Interviewer: The target is an ArsR/SmtB family transcription factor from Haladaptatus.

Target sequence: MVQSESRRLDAVFSALSDRKRRRIIDHLSKETDGTATVSELAALSDDPTHSQVHLRHVHLPRLNETKLVEYDARSETVRYRGNQSLEKVISCCLDSDPAL

Starting nanobody, numbered sequentially: QVQLVESGGGLAKPGGSLRLSCVATGTSIRGGFLGWYRQAPGKDRELVAEILRDGTKEYADSVKGRFTISRDDAKNAVYLQMSDLKSEDTAVYYCNIFYRDGDNYDDGYPLYWGQGTRVTVSS

The two are predicted to dock like this:
Amino acid sequence: MVQSESRRLDAVFSALSDRKRRRIIDHLSKETDGTATVSELAALSDDPTHSQVHLRHVHLPRLNETKLVEYDARSETVRYRGNQSLEKVISCCLDSDPAL
Amino acid sequence: QVQLVESGGGLAKPGGSLRLSCVATGTSIRGGFLGWYRQAPGKDRELVAEILRDGTKEYADSVKGRFTISRDDAKNAVYLQMSDLKSEDTAVYYCNIFYRDGDNYDDGYPLYWGQGTRVTVSS
């Protein structure tokens, strides 16, 4: 139990060590229903063509594994779930990042 | 040097069919995510169909039931069979291959695009 929670924390912080994934989480957390499409997320990038491939096959799958988001590859829709035990830490981290 | 060469585009009438081919040289299509994208004039490039590394095929809603993606590993090729073509399918079609190894979630892995093949659907 303690080790399982520690592994979950490690996975969340590892996923959020990437700035592109932090931007995704920041954007989703500010959406009205916490959802976006891959196309909408790719449009936030300077290179939407490459970004959508990276979103589909790198970033969204990684965030989905951590349970921070639910990613449905079929509908290309992602929903923010967050982490109830880390909610304040994640929010503080996002609010204090000048690049976000 | 890696090259992806698309072919099979052209002019079609509504309701018609075309088969697009993408032949890779300098890399194997095995181990990659294989995709067909399209870009209409003045629009962003969008996913049409893809084959995931586990062999799962995914399609955009706008083409489900009309298009079929397939692969031939012996020919190192990816295909898109297009049926019941509509004017909205008019675009330049690009194939791509993206490699991501194992559990490493890094977007620095190779991503290759073809030069595109034009499809025009008009009456």
């Amino acid at each position: 139990m303690v080790q399982s929670e520690s592994r979950r924390l490690d996975a969340v912080f590892s996923a959020l060590s990437d700035r592109k994934r932090r931007r995704i989480i920041d954007h989703l957390s500010k959406e009205t229903d916490g959802t976006a499409t891959v196309s909408e997320l790719a449009a936030l990038s300077d290179d939407p063509t490459h970004s959508q491939v990276h979103l589909r096959h790198v970033h969204l799958p990684r965030l989905n594994e951590t349970k921070l988001v639910e990613y449905d590859a079929r509908s290309e829709t992602v929903r923010y779930r967050g982490n109830q035990s880390l909610e304040k830490v994640i929010s503080c981290c996002l609010d204090s990042d000048p690049a976000l | 040097q890696v090259q992806l060469v698309e072919s099979g585009g052209g002019l079609a009438k509504p309701g018609g069919s075309l088969r697009l081919s993408c032949v890779a040289t300098g890399t194997s299509i095995r181990g990659g995510f294989l995709g067909w994208y399209r870009q209409a004039p003045g629009k962003d490039r969008e996913l049409v169909a893809e084959i995931l590394r586990d062999g799962t095929k995914e399609y955009a809603d706008s083409v489900k039931g009309r298009f079929t993606i397939s692969r031939d590993d012996a020919k190192n090729a990816v295909y898109l069979q297009m049926s019941d073509l509509k004017s909205e399918d008019t675009a330049v079609y690009y194939c791509n291959i993206f490699y991501r190894d194992g559990d490493n979630y890094d977007d620095g892995y190779p991503l290759y695009w073809g030069q595109g093949t034009r499809v025009t659907v008009s009456s």

Designer: All structures and outcomes here are computed predictions, untested by experiment.

Interviewer: The first candidate combines Phe33Tyr, Phe98Gly and Leu111Thr. What do the original residues touch?

Designer: On the target, Phe33 meets His57, Phe98 covers Val53, His54, His57 and Val58, and Leu111 contacts His50 and Val53. Predicted affinity decreases sharply, and no reliable binding mode emerges. Lost hydrophobic bulk is a plausible cause, though no single substitution can be blamed.

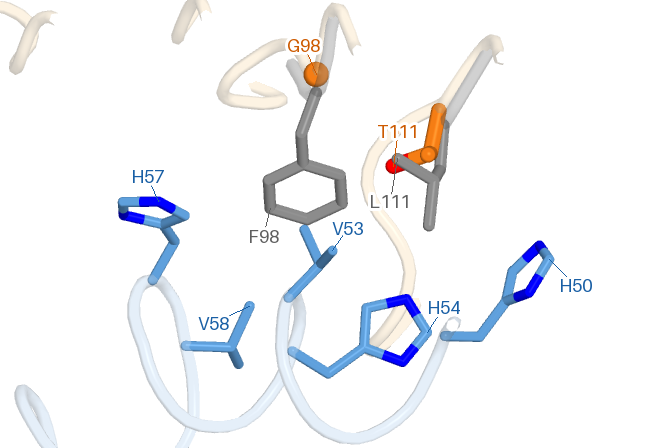
Leu111Thr and Phe98Gly overlaid on the parent pose near target Val53 and His54, with old side chains gray, new ones orange and target residues blue. Here and below, any dashes link polar atoms that lie close in one sampled model; the text counts only contacts that most of the models share.

Interviewer: What about Glu50Arg, Asn96Arg and Tyr105Phe?

Designer: Glu50 hydrogen-bonds to target His57, Asn96 grazes Val53, and Tyr105 contacts Arg21, Val58, Pro61, Arg62 and Glu65. The set is predicted to be very damaging, leaving the pose uncertain. Two added arginines may suit this histidine- and arginine-rich surface poorly.

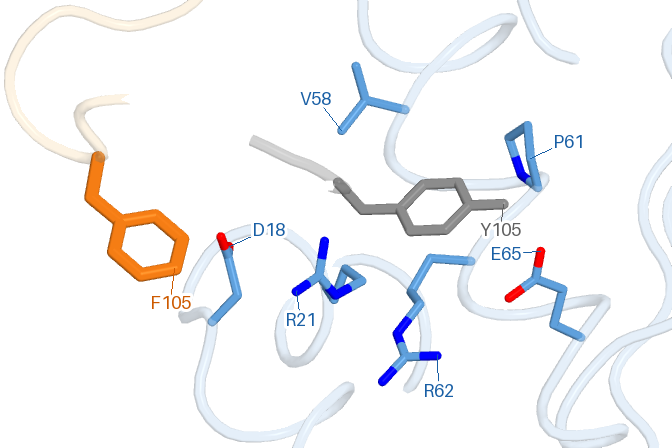
Tyr105Phe overlaid on the parent pose near target Pro61, Arg62 and Glu65.

Interviewer: And Glu50Asn, Arg53Asn and Phe98Leu?

Designer: Glu50 has its hydrogen bond to target His57, Arg53 has no stable partner, and Phe98 covers the Val53 patch. Predicted affinity increases, and this becomes the parent sequence. Asn50 rests against His57, Asn53 stays free, and Leu98 keeps all but Val58. Contacts are also lost elsewhere, so they don't explain the gain.

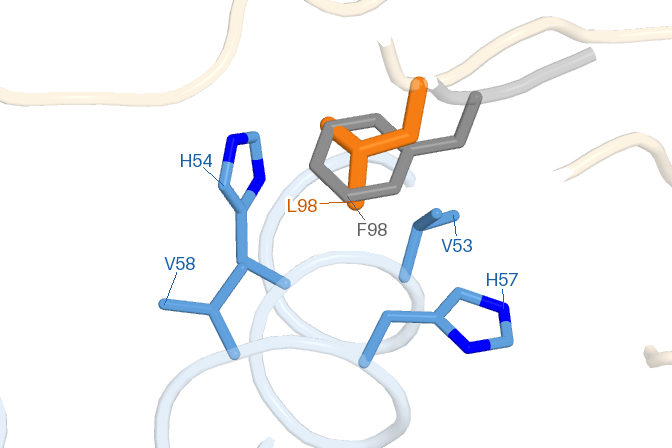
Phe98Leu beside target Val53, His54, His57 and Val58.

Interviewer: How do Leu98Ile, Tyr109Phe and Leu111Ile fare?

Designer: Both leucines lie against target Val53 and His54, while Tyr109 touches Val58 and bonds to His54 through its backbone. Together they are expected to hurt badly, with no dependable pose. Isoleucine branches closer to the backbone and may fit poorly, but the lost hydroxyl could also matter.

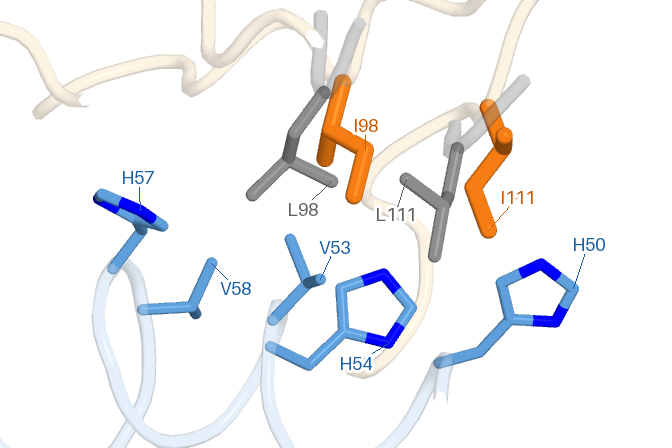
Leu98Ile and Leu111Ile near target His50, Val53, His54 and His57.

Interviewer: What of Ile29Val, Lys57Leu and Gly108Asp?

Designer: None of these binder positions holds a steady contact. The combination is predicted to be harmless but no better, so the parent sequence stays. Asp108 only brushes target Lys20 and His54, probably too lightly to matter.

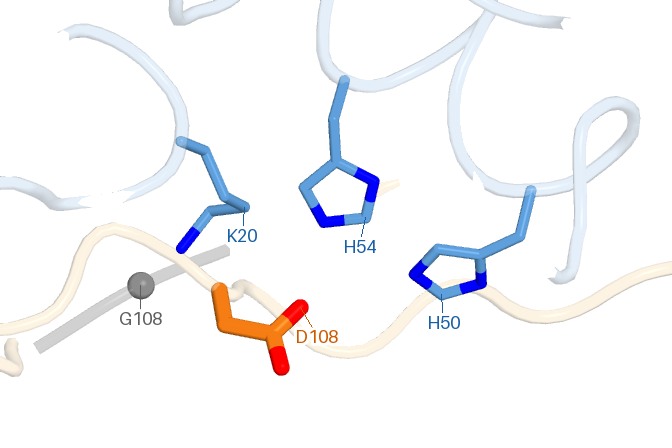
Gly108Asp near target Lys20, His50 and His54.

Interviewer: And Leu111Phe alone?

Designer: This CDR3 leucine sits against target His50, Val53 and His54. Predicted affinity decreases steeply, and the complex cannot be placed with confidence. A rigid ring is probably too bulky there.

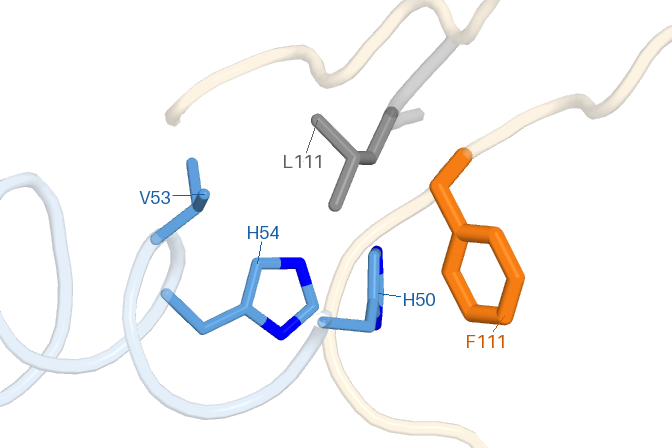
Leu111Phe beside target His50, Val53 and His54.

Interviewer: What does Ile51Phe do?

Designer: Ile51, in CDR2, has no lasting target contact. The substitution is predicted to be advantageous and joins the parent sequence. Phe51 only skims target His57, and binder Asn50 leaves it. However, Asn53 now hydrogen-bonds to that histidine's backbone and side chain, and binder Leu52 reaches target Ala73. The ring seems to act indirectly, repositioning the loop.

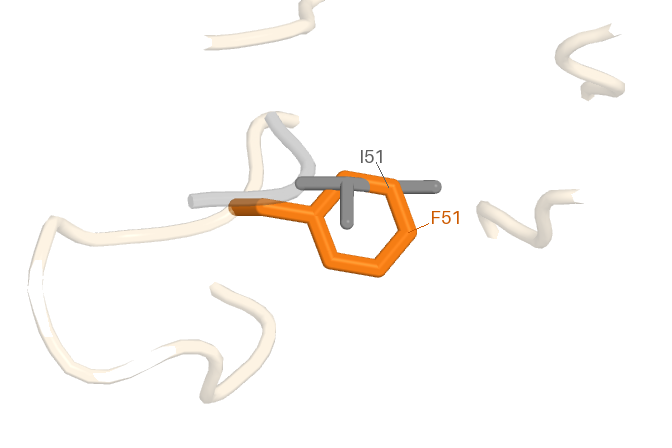
Ile51Phe, with no target residue close enough to be drawn.

Interviewer: Then Asn53Thr?

Designer: Asn53 makes those hydrogen bonds to target His57. Threonine is predicted to be harmful. It holds no steady contact, and binder Glu58 loses its salt bridge to target Arg74. Threonine probably lacks the reach and bonding geometry of the amide.

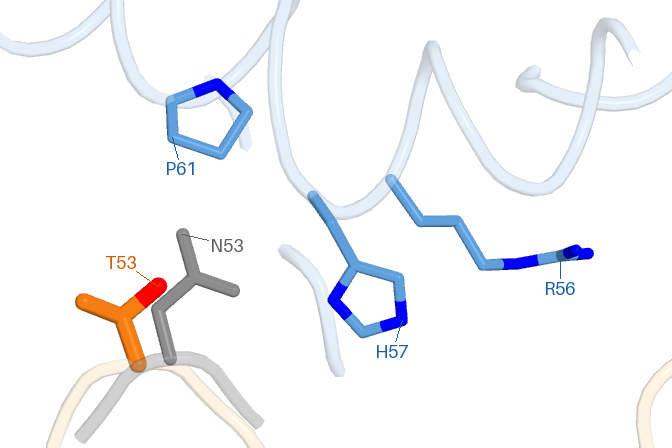
Asn53Thr near target Arg56, His57 and Pro61.

Interviewer: How about Phe33Thr?

Designer: The CDR1 ring lies against target His57. Predicted affinity decreases. Thr33 still touches His57 and binder Asn50 gains a hydrogen bond to it, but the pose shifts, Asn53 loses its bonds, and binder Lys64 nears the like-charged target Arg74. The ring may help hold the binder's orientation.

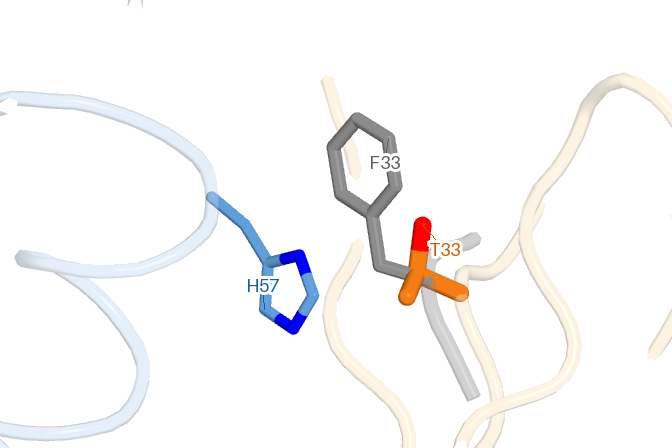
Phe33Thr beside target His57.

Interviewer: And Asp106Pro?

Designer: Asp106, in CDR3, has no regular partner on the target. Proline is predicted to be tolerated, without benefit. It makes no steady contact either, and although binder Asp103 gains a salt bridge to target Arg62, the parent sequence stays.

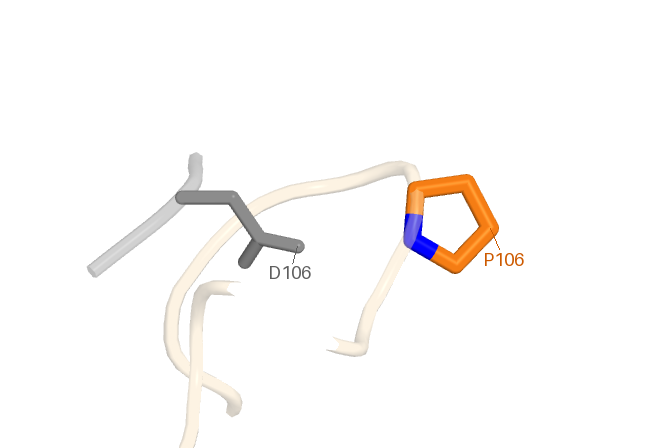
Asp106Pro, with the old binder overlaid on the new pose and no target residue close enough to be drawn.

Interviewer: What about Tyr105Phe by itself?

Designer: In this parent sequence, Tyr105 only grazes target Arg62. Predicted affinity is essentially unchanged. Phe105 settles against Arg62, suggesting that the hydroxyl is dispensable in this pose.

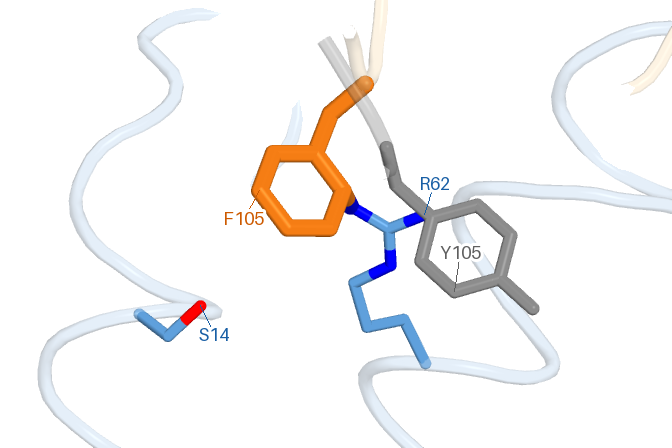
Tyr105Phe near target Ser14 and Arg62.

Interviewer: And Leu98Arg?

Designer: Leu98 nestles against target Val53, His54 and His57. Arginine is predicted to be severely damaging, and no trustworthy pose remains. Burying a long, charged side chain against valine and histidines is probably costly.

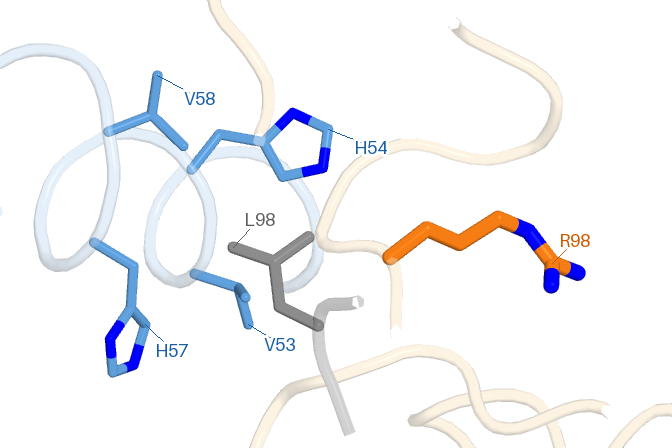
Leu98Arg beside target Val53, His54, His57 and Val58.

Interviewer: What happens with Leu52Ile, Asn53His and Tyr105Phe together?

Designer: On the target, Leu52 contacts Ala73, Asn53 bonds to His57, and Tyr105 brushes Arg62. The trio is expected to hurt. Ile52 just reaches His57, Phe105 skims Arg21, and binder His53 has no stable contact. The salt bridge to target Arg74 also goes. Tyr105Phe is neutral alone, so suspicion falls on the CDR2 pair.

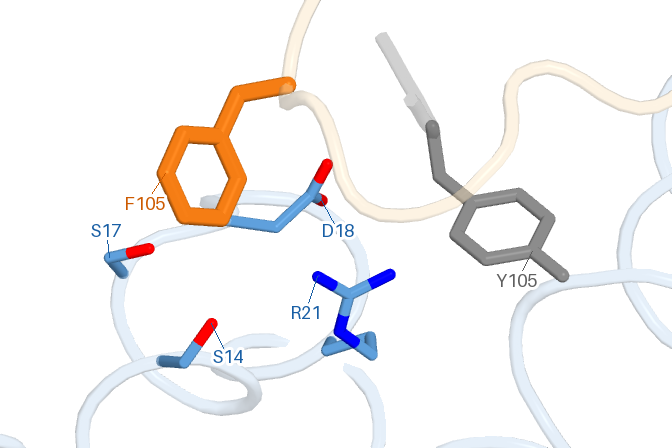
Tyr105Phe near target Asp18 and Arg21, with the old binder overlaid on the new pose.

Interviewer: And Tyr105Lys?

Designer: Tyr105 has just that light contact with target Arg62. Lysine is predicted to be harmless, with no gain. It only grazes target Asp18, so this position seems to contribute little now.

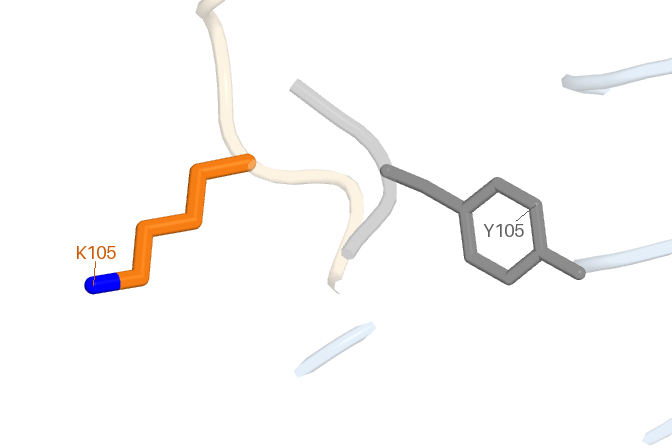
Tyr105Lys, with the old binder overlaid on the new pose and no target residue close enough to be drawn.

Interviewer: How does Asp107Met fare?

Designer: Asp107 forms a salt bridge with target Lys20 but also sits near target Asp18. Predicted affinity holds about level. Methionine makes no steady contact, so losing both an attraction and a repulsion may roughly cancel out.

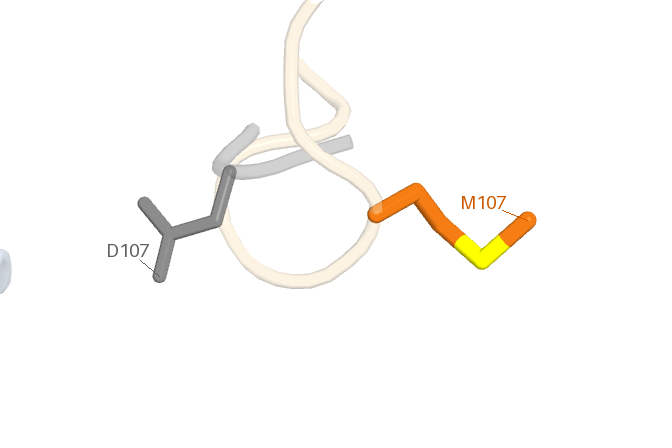
Asp107Met, with the old binder overlaid on the new pose and no target residue close enough to be drawn.

Interviewer: What about Glu58His?

Designer: Glu58, in CDR2, lies against target Arg74 and forms a salt bridge with it. Histidine is predicted to be helpful and enters the parent sequence. It keeps the contact without the bridge, while binder Leu52 also reaches Arg74 and Asp107 closes against target Lys20 and His54. Closer packing may outweigh the charge pair.

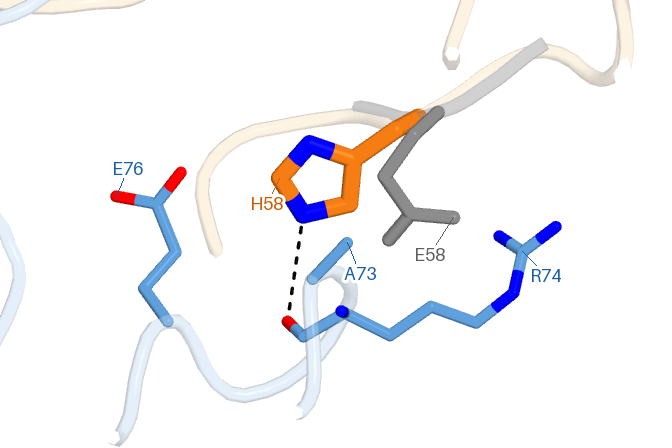
Glu58His near target Ala73, Arg74 and Glu76.

Interviewer: And Asn53Val?

Designer: Asn53 still hydrogen-bonds to target His57. Predicted affinity decreases, so the parent sequence stands. Valine makes no lasting contact, and its side chain cannot form hydrogen bonds. With threonine and histidine also losing the contact, the amide's particular geometry appears to matter.

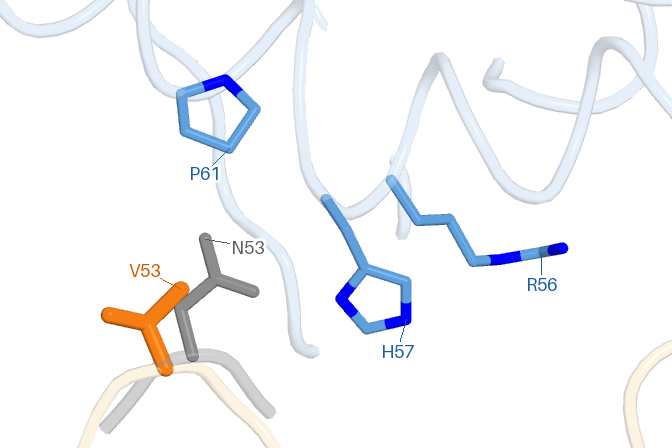
Asn53Val near target Arg56, His57 and Pro61.

Interviewer: Which design comes out best overall?

Designer: The one carrying Glu50Asn, Ile51Phe, Arg53Asn, Glu58His and Phe98Leu. Its predicted affinity is far above the starting design's, and its interface is modelled with confidence.

Its sequence is: QVQLVESGGGLAKPGGSLRLSCVATGTSIRGGFLGWYRQAPGKDRELVANFLNDGTKHYADSVKGRFTISRDDAKNAVYLQMSDLKSEDTAVYYCNILYRDGDNYDDGYPLYWGQGTRVTVSS

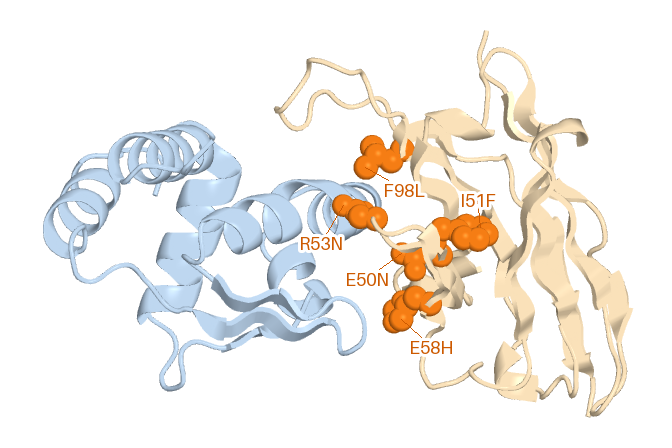
The final complex, with the target pale blue, the binder pale orange and side chains that differ from the start as orange spheres.

Interviewer: What does this target want from a binder?

Designer: The predictions favor covering the helical patch around target Val53, His54 and His57 with leucines at binder positions 98 and 111 and an aromatic ring at 33. Framework Tyr37, Arg45, Leu47 and Trp113, never varied, extend the interface across target Thr49, Gln52, Val53 and Arg56.

In CDR2, they favor Asn53 for hydrogen bonds to target His57, Phe51 apparently to position the loop, and Leu52 and His58 against target Arg74. Binder positions 105 to 107 are more forgiving in the final arrangement, and salt bridges around the edge bring little predicted benefit.

Avoid arginine at binder position 98, phenylalanine at 111, threonine at 33, and threonine or valine at 53. Combinations that shrink or reshape the side chains at 98 and 111 together are also expected to hurt badly.